Mutations in a nanobody directed at a bacterial addiction module antidote protein

The surface covered by the nanobody comprised the extended N-terminal segment of a bacterial addiction module antidote protein and the helices that follow it, where aromatic and small hydrophobic side chains lie among acidic ones. All structures were computer models, and all effects on binding were predicted from them rather than measured.

Target sequence: MKHMTDYESDLHEWLKSPKNAAAYLNAVLEEGDKSAMLLALREVAQANGGMAAIAERSHVKRESLYQMLSKRGNPELTSLFNVLHGMGLTITIQPMQKVEA

Starting nanobody sequence: EVQLVESGGGVVQPGGSLRLSCAASGFTLRDHKMSWVRQAPGKGPEWVSSIFGRSGATLYADSVKGRFTISRDNSKNTLYLQMNSLRPEDTALYYCAKEIFPGRSFEYSSQGTLVTVSS

Predicted structure:
């Protein structure tokens, strides 16, 4: 019969590595779903000290961080950069991968 | 009705290889994030690998990275896990899983496929 399992603690430990957090966020970004990306950012924040700690490191108000990373959030570009920096991450731009056959 | 049927497990010596298969029915595999999860005797579930639905991006637990490869054949609606350089600690019951809630919960069958790596 069908089961549901929650591996949240394994994910949280894995996301504490900046390399792993970056790989996760990049994979979510490639899906092209803003809401999924905002949720993934919240997951990384929770794994890396929690939302309050990330807000402090990102120089944003705690309330603003919760709102911008909510399902319907729409962070300004500068805010996104500050949040990523607070997580120890940065953005690089690469050419789109070639079409697979 | 969603169904996931795993196969390809068995007994193998350390350093050996196995390929696990997961035949999916009741949904289109490519539309969903799919994962392999394993459970060793007496332990809780451990995430192994995931493949994202649209992009096909892949992620691996640190313990298997470089040794395991997740893949899929969308024409056969089948997920695979190629396991190389197997170690005794890879011994577990392996399940494929469909993501129901992003990053948190998966739906999978209760059966799984058993991999035993004997020293």
């Amino acid at each position: 019969m069908k089961h549901m399992t929650d591996y949240e603690s394994d994910l949280h430990e894995w996301l504490k590595s900046p390399k792993n957090a970056a790989a996760y966020l990049n994979a979510v970004l490639e899906e092209g779903d803003k809401s999924a990306m905002l949720l993934a950012l919240r997951e990384v924040a929770q794994a890396n000290g929690g939302m309050a700690a990330i807000a402090e490191r990102s120089h944003v108000k705690r309330e603003s961080l919760y709102q911008m990373l909510s399902k319907r959030g729409n962070p300004e570009l500068t805010s996104l950069f500050n949040v990523l920096h607070g997580m120890g991450l940065t953005i690089t731009i690469q050419p789109m991968q070639k079409v697979e056959a | 009705e969603v169904q996931l049927v795993e196969s390809g497990g068995g007994v193998v010596q350390p350093g050996g290889s196995l390929r696990l298969s997961c035949a999916a029915s009741g949904f289109t595999l490519r539309d969903h994030k799919m994962s392999w999860v394993r459970q060793a005797p007496g332990k809780g579930p451990e995430w192994v690998s995931s493949i994202f639905g649209r992009s096909g991006a892949t992620l691996y637990a640190d313990s298997v990275k470089g040794r395991f490869t997740i893949s899929r054949d969308n024409s056969k609606n089948t997920l695979y896990l190629q396991m190389n350089s197997l170690r005794p600690e890879d011994t577990a019951l392996y399940y494929c899983a469909k993501e129901i809630f992003p990053g948190r919960s998966f739906e999978y069958s209760s059966q799984g496929t058993l991999v035993t790596v004997s020293s």

Residues were numbered sequentially along each chain, not by an antibody scheme. In the starting model, binder Trp47, Phe52, Ala57 and Leu59 covered a helical patch that included target Trp14, Ala23, Tyr24, Ala27 and Val28. Binder Arg54 and Ser55, in the CDR2 loop, hydrogen-bonded to target Glu31, while the CDR3 loop lay along the target's N-terminal segment. Each variant was made from, and compared with, the best design up to that point, called the reference.

Mutation of binder Ser55 to Lys weakened the modelled interaction and was not kept. The serine had rested against target Glu30 and hydrogen-bonded to target Glu31 through both backbone and side chain. Lysine would seem to complement these acids, but the variant could not be placed reliably on the target, suggesting that a compact hydrogen-bonding group mattered more than charge.

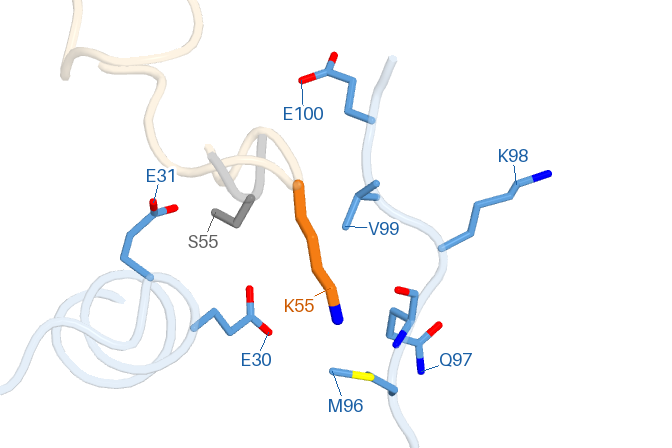
Binder Ser55 to Lys is shown with target residues including Glu30 and Glu31, with the old side chain in gray, the new one in orange and target residues in blue. In every panel, a dashed line is a polar contact in that particular model; the text goes by what most predictions agree on, which may be fewer bonds.

Changing binder Phe106 to Tyr left the modelled interface about as good as before, and the reference was retained. The phenylalanine, in CDR3, had lain against target Thr5 and Tyr7. Tyrosine stayed against Tyr7 and added a hydrogen bond to it but lost the Thr5 contact, changes that may have offset each other.

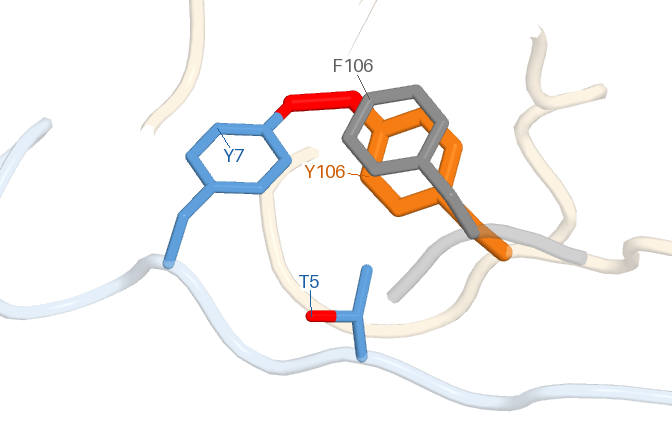
Binder Phe106 to Tyr is shown with target Thr5 and Tyr7.

When binder Leu59 to Ile was combined with Ser105 to Asn, the modelled interface deteriorated, and neither was kept. Leucine had contacted target Trp14, Ala23 and Tyr24, whereas isoleucine, which branches closer to the backbone, missed Ala23. Binder position 105 lost its marginal contact with target Met4 and Thr5, although binder Glu107 now reached target Met1. A poorer fit to the helical patch was plausible, but the mutations were not tested separately.

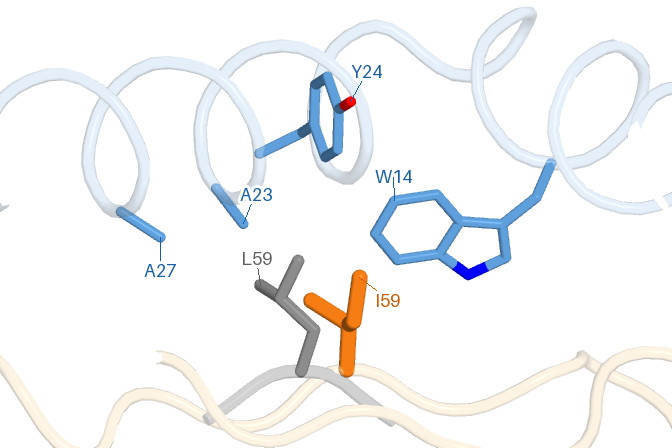
Binder Leu59 to Ile is shown with target Trp14, Ala23, Tyr24 and Ala27.

A variant carrying binder Ser55 to His and Glu107 to Trp gave a weaker modelled interaction and was set aside. It replaced the serine that bonded to target Glu31 and a glutamate that only grazed target Lys2. No dependable binding geometry emerged, so the contacts of the larger rings could not be assessed.

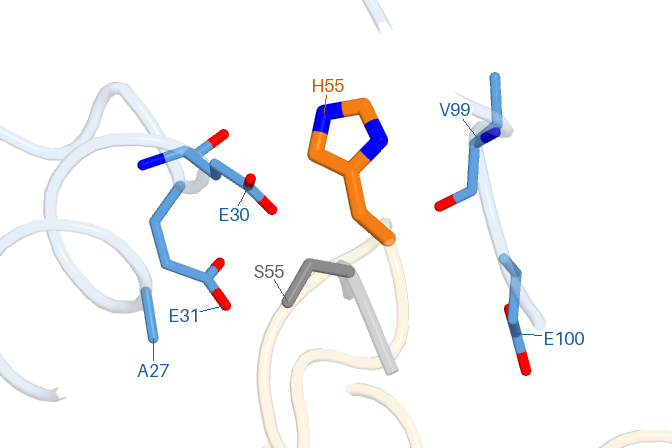
Binder Ser55 to His is shown with target residues including Ala27, Glu30 and Glu31.

With binder Phe52 to Ser and Gly103 to Ala, the modelled interface deteriorated sharply, and the reference stood. The phenylalanine had covered target Ala27, Val28 and Glu31, while the glycine had only skimmed target Tyr7, Leu11 and Glu43. The variant's placement was uncertain. Losing a broad hydrophobic contact was a likely cause, though the added methyl group could also have hindered CDR3.

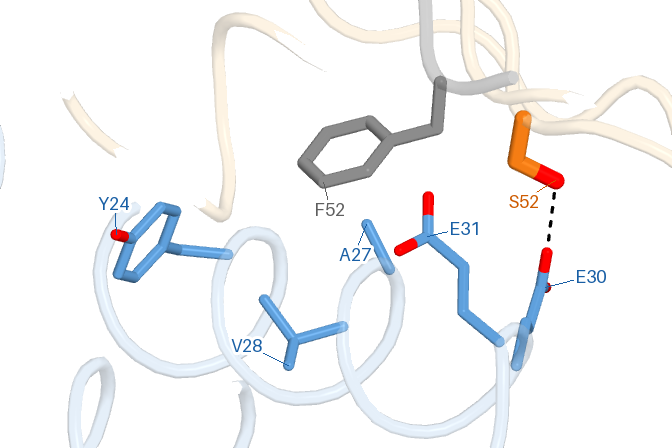
Binder Phe52 to Ser is shown with target Tyr24, Ala27, Val28, Glu30 and Glu31.

Binder Ser55 to Arg together with Ser105 to Thr made the modelled interaction weaker, and both were dropped. Arginine formed a salt bridge with target Glu30 but lacked the serine's hydrogen bonds to target Glu31, and threonine scarcely reached target Met4. Binder Leu59 also lost contact with target Ala23, and binder Glu99 approached the like-charged target Glu43. The new salt bridge apparently did not make up for these changes.

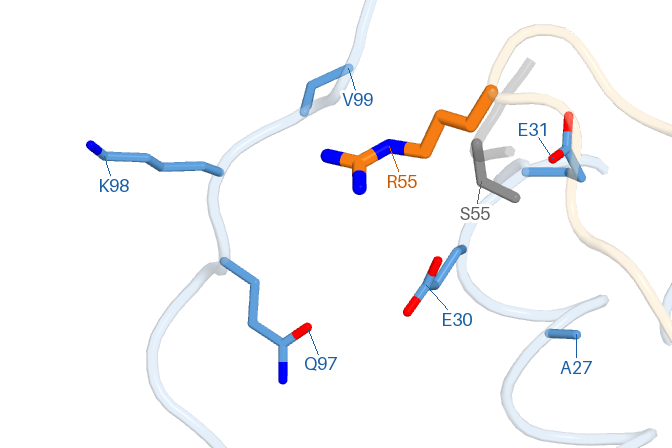
Binder Ser55 to Arg is shown with target residues including Ala27, Glu30 and Glu31.

The mutation of binder Arg54 to Lys made no appreciable difference to the modelled interaction and was not adopted. Lysine kept the backbone hydrogen bond to target Glu31 and rested against that residue in place of the arginine's second hydrogen bond. The preserved backbone contact may explain why either basic side chain was tolerated.

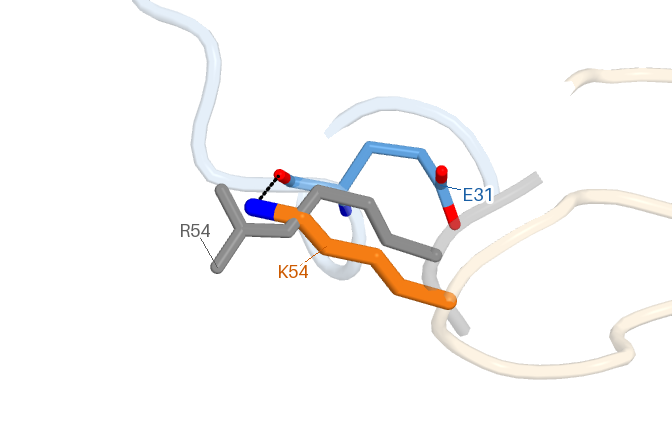
Binder Arg54 to Lys is shown with target Glu31.

On mutation of binder Lys33 to Arg and Tyr108 to His, the modelled interface improved, and this variant became the reference. The lysine had hardly contacted target Tyr7, whereas arginine formed a salt bridge with target Glu31. Histidine gave up the tyrosine's contact with target His3 and only brushed target Met1, and binder Arg54 and Ser55 lost hydrogen bonds to Glu31. Pairing a guanidinium group with the acid may have outweighed these losses, but neither mutation's contribution was isolated.

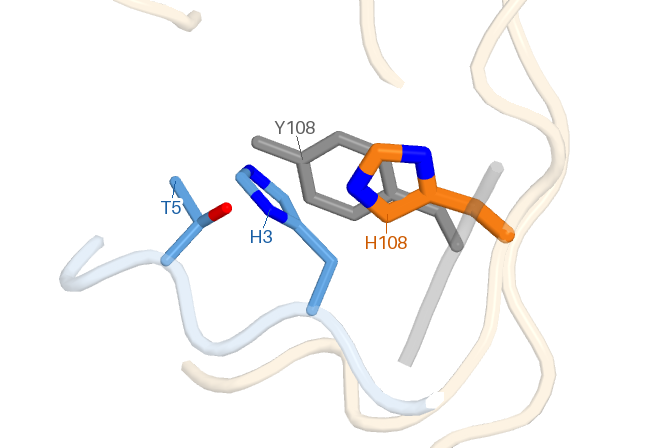
Binder Tyr108 to His is shown with target His3 and Thr5.

Binder Phe106 to Leu strengthened the modelled interaction and was carried forward. In the reference, the phenylalanine had lain against target Met4. Leucine instead contacted target Tyr7 and formed a backbone-to-backbone hydrogen bond with target Thr5. Binder Trp47 and Glu99 gained hydrogen bonds to target Asp10 and Tyr7, respectively, and binder Ile100 met target Met4, while binder Phe101 left target Leu11, Trp14 and Tyr24. Since tyrosine had brought no gain here, a smaller aliphatic side chain may have let CDR3 settle better along the target strand.

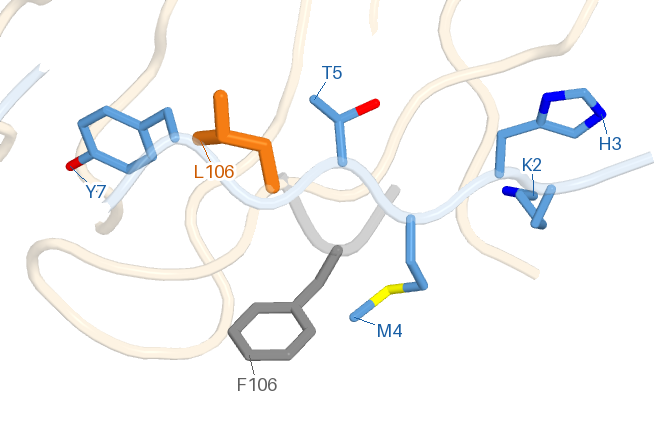
Binder Phe106 to Leu is shown with target residues including Met4, Thr5 and Tyr7.

Combining binder Phe52 to Leu with Ser105 to Val made the modelled interaction much weaker, and the variant was discarded. The aromatic ring had spanned target Tyr24, Ala27, Val28 and Glu31, whereas the serine had sat loosely beside target Met4 through Tyr7. No reliable arrangement of the complex was found. Leucine may have been too small to replace the ring, although an effect of valine could not be excluded.

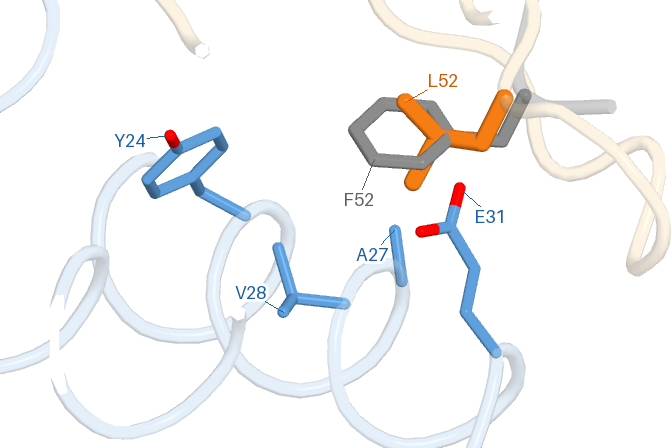
Binder Phe52 to Leu is shown with target Tyr24, Ala27, Val28 and Glu31.

After mutation of binder Arg33 to Ala and Ser105 to Pro, the modelled interface deteriorated greatly, and neither was retained. The salt bridge to target Glu31 disappeared, neither new residue held a consistent contact, and the nanobody shifted. Despite some new contacts, binder Trp47 and Gly103 lost backbone hydrogen bonds to target Asp10 and Tyr7, respectively. Both the missing charge and proline's constraint on the CDR3 backbone could have contributed.

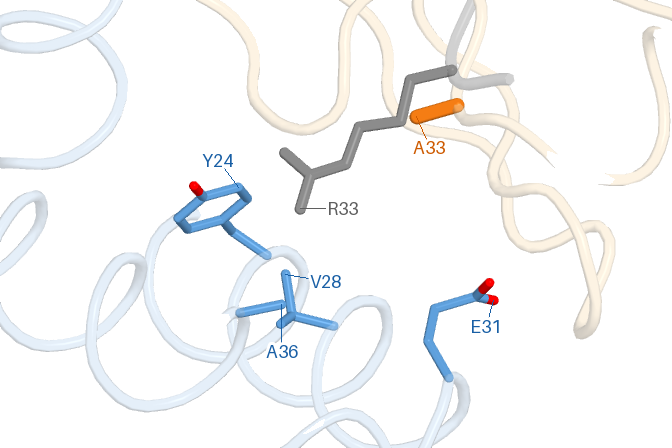
Binder Arg33 to Ala is shown with target Tyr24, Val28, Glu31 and Ala36.

Binder Gly103 to His with Arg104 to Met produced a far weaker modelled interaction, leaving the reference in place. Both original residues had hydrogen-bonded to target Tyr7 through their backbones, and the arginine had formed a salt bridge with target Glu8. Histidine made only glancing contact with target Glu8 and Glu43, and methionine lay against target Tyr7 and Leu11. This hydrophobic contact appeared to be a poor substitute for the polar network.

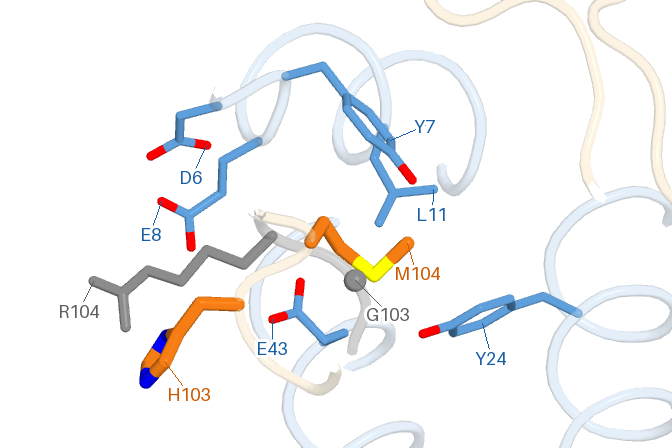
Binder Gly103 to His and Arg104 to Met are shown with target residues including Tyr7, Glu8, Leu11 and Glu43.

In the variant with binder Phe52 to Trp and Ala57 to Ile, the modelled interface deteriorated severely, and both mutations were rejected. The original side chains had each rested on target Ala27, so enlarging them together may have crowded the helix. This remained an inference, because the variant could not be positioned with confidence.

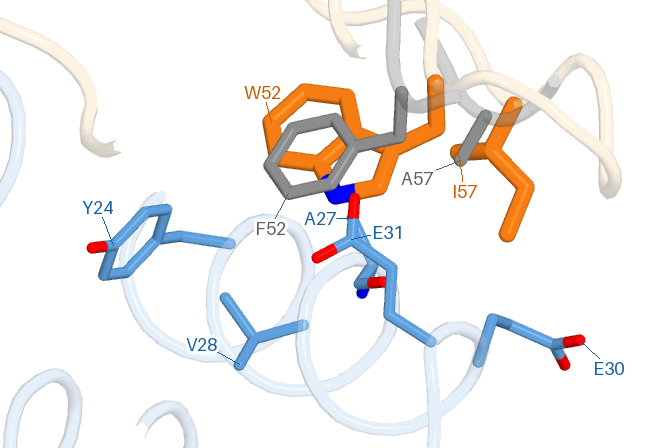
Binder Phe52 to Trp and Ala57 to Ile are shown with target residues including Tyr24, Ala27, Val28 and Glu31.

With binder Gly53 to Pro and Arg54 to His, the modelled interaction got stronger, and both entered the reference. Neither position had held a persistent target contact in the preceding reference. Proline now lay against target Glu31, the histidine backbone hydrogen-bonded to it, and binder Ser55 regained its hydrogen bonds to the same residue. Binder Arg33 exchanged its salt bridge for a hydrogen bond to target Tyr24. Proline may have stiffened CDR2 in a suitable shape, though its effect was not separated from that of histidine.

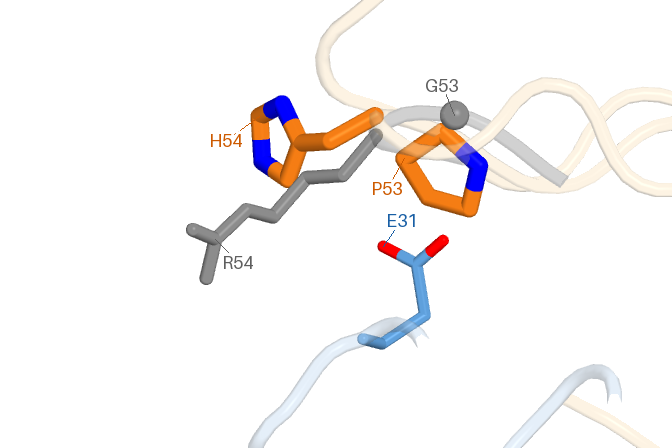
Binder Gly53 to Pro and Arg54 to His are shown with target Glu31.

Mutating binder Ser55 to Gly and His108 to Tyr caused the modelled interface to deteriorate, so the reference was kept. Glycine lost the hydrogen bonds to target Glu31, and binder His54 lost its own, while binder Arg33 returned from target Tyr24 to Glu31. Tyrosine preserved the backbone pairing with target His3 that histidine had by then established, but touched target Thr5 without hydrogen-bonding to it. Polar losses at either site could have been responsible.

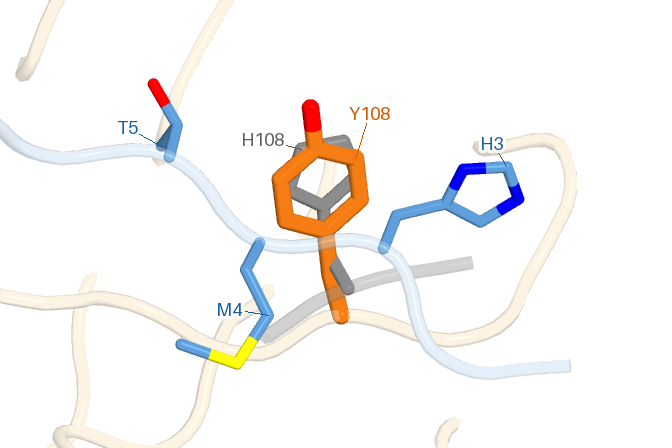
Binder His108 to Tyr is shown with target His3, Met4 and Thr5.

Binder Glu99 to Trp and Gly103 to Ile together weakened the modelled interaction greatly and were not adopted. Tryptophan still touched target Tyr7, but the hydrogen bonds to that residue from binder positions 99, 103 and 104 were lost, and isoleucine only grazed target Met4. Binder Arg104 formed a new salt bridge with target Glu43, suggesting that the added bulk had displaced the loop.

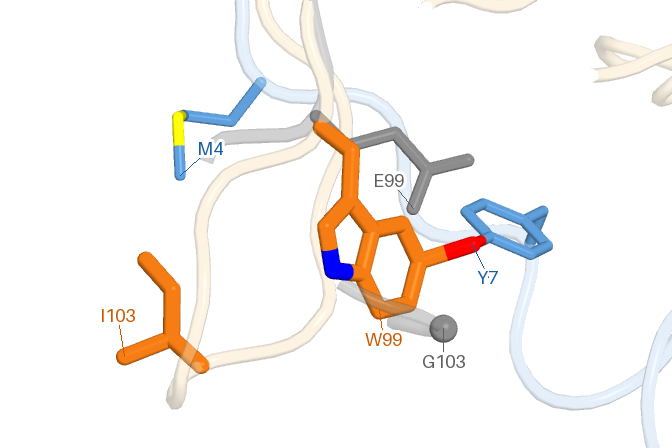
Binder Glu99 to Trp and Gly103 to Ile are shown with target Met4 and Tyr7, with the old binder superimposed on the new pose.

The best design overall carried binder Lys33 to Arg, Gly53 to Pro, Arg54 to His, Phe106 to Leu and Tyr108 to His. Its modelled interface was greatly improved over the starting one and was predicted with confidence.

Final nanobody sequence: EVQLVESGGGVVQPGGSLRLSCAASGFTLRDHRMSWVRQAPGKGPEWVSSIFPHSGATLYADSVKGRFTISRDNSKNTLYLQMNSLRPEDTALYYCAKEIFPGRSLEHSSQGTLVTVSS

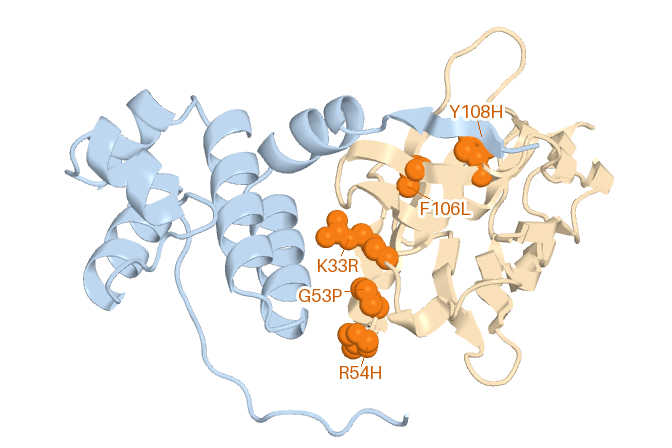
The final complex is shown with the target in pale blue, the binder in pale orange and the side chains that differ from the start as orange spheres.

On the target's helices, the predictions favored a closely fitted hydrophobic surface, with binder Phe52 over target Tyr24, Ala27 and Val28, a small binder Ala57 beside it, and binder Trp47 and Leu59 against target Trp14. Around target Glu31, they favored hydrogen bonds from a compact binder Ser55 and the CDR2 backbone, accompanied by binder Pro53, His54 and Arg33. Along the target's N-terminal segment, they favored backbone pairing of binder Arg104, Leu106, His108 and Ser110 with target Tyr7, Thr5, His3 and Met1, respectively, supported by hydrogen bonds from binder Glu99 and Gly103 to target Tyr7. Leucine in place of an aromatic ring at binder position 106 was the only gain traced to a single mutation. Mostly on the evidence of paired mutations, the predictions disfavored resizing binder Phe52, replacing binder Ser55 even with a complementary charge, adding a side chain at binder Gly103, and trading the hydrogen bonds around target Tyr7 for hydrophobic bulk.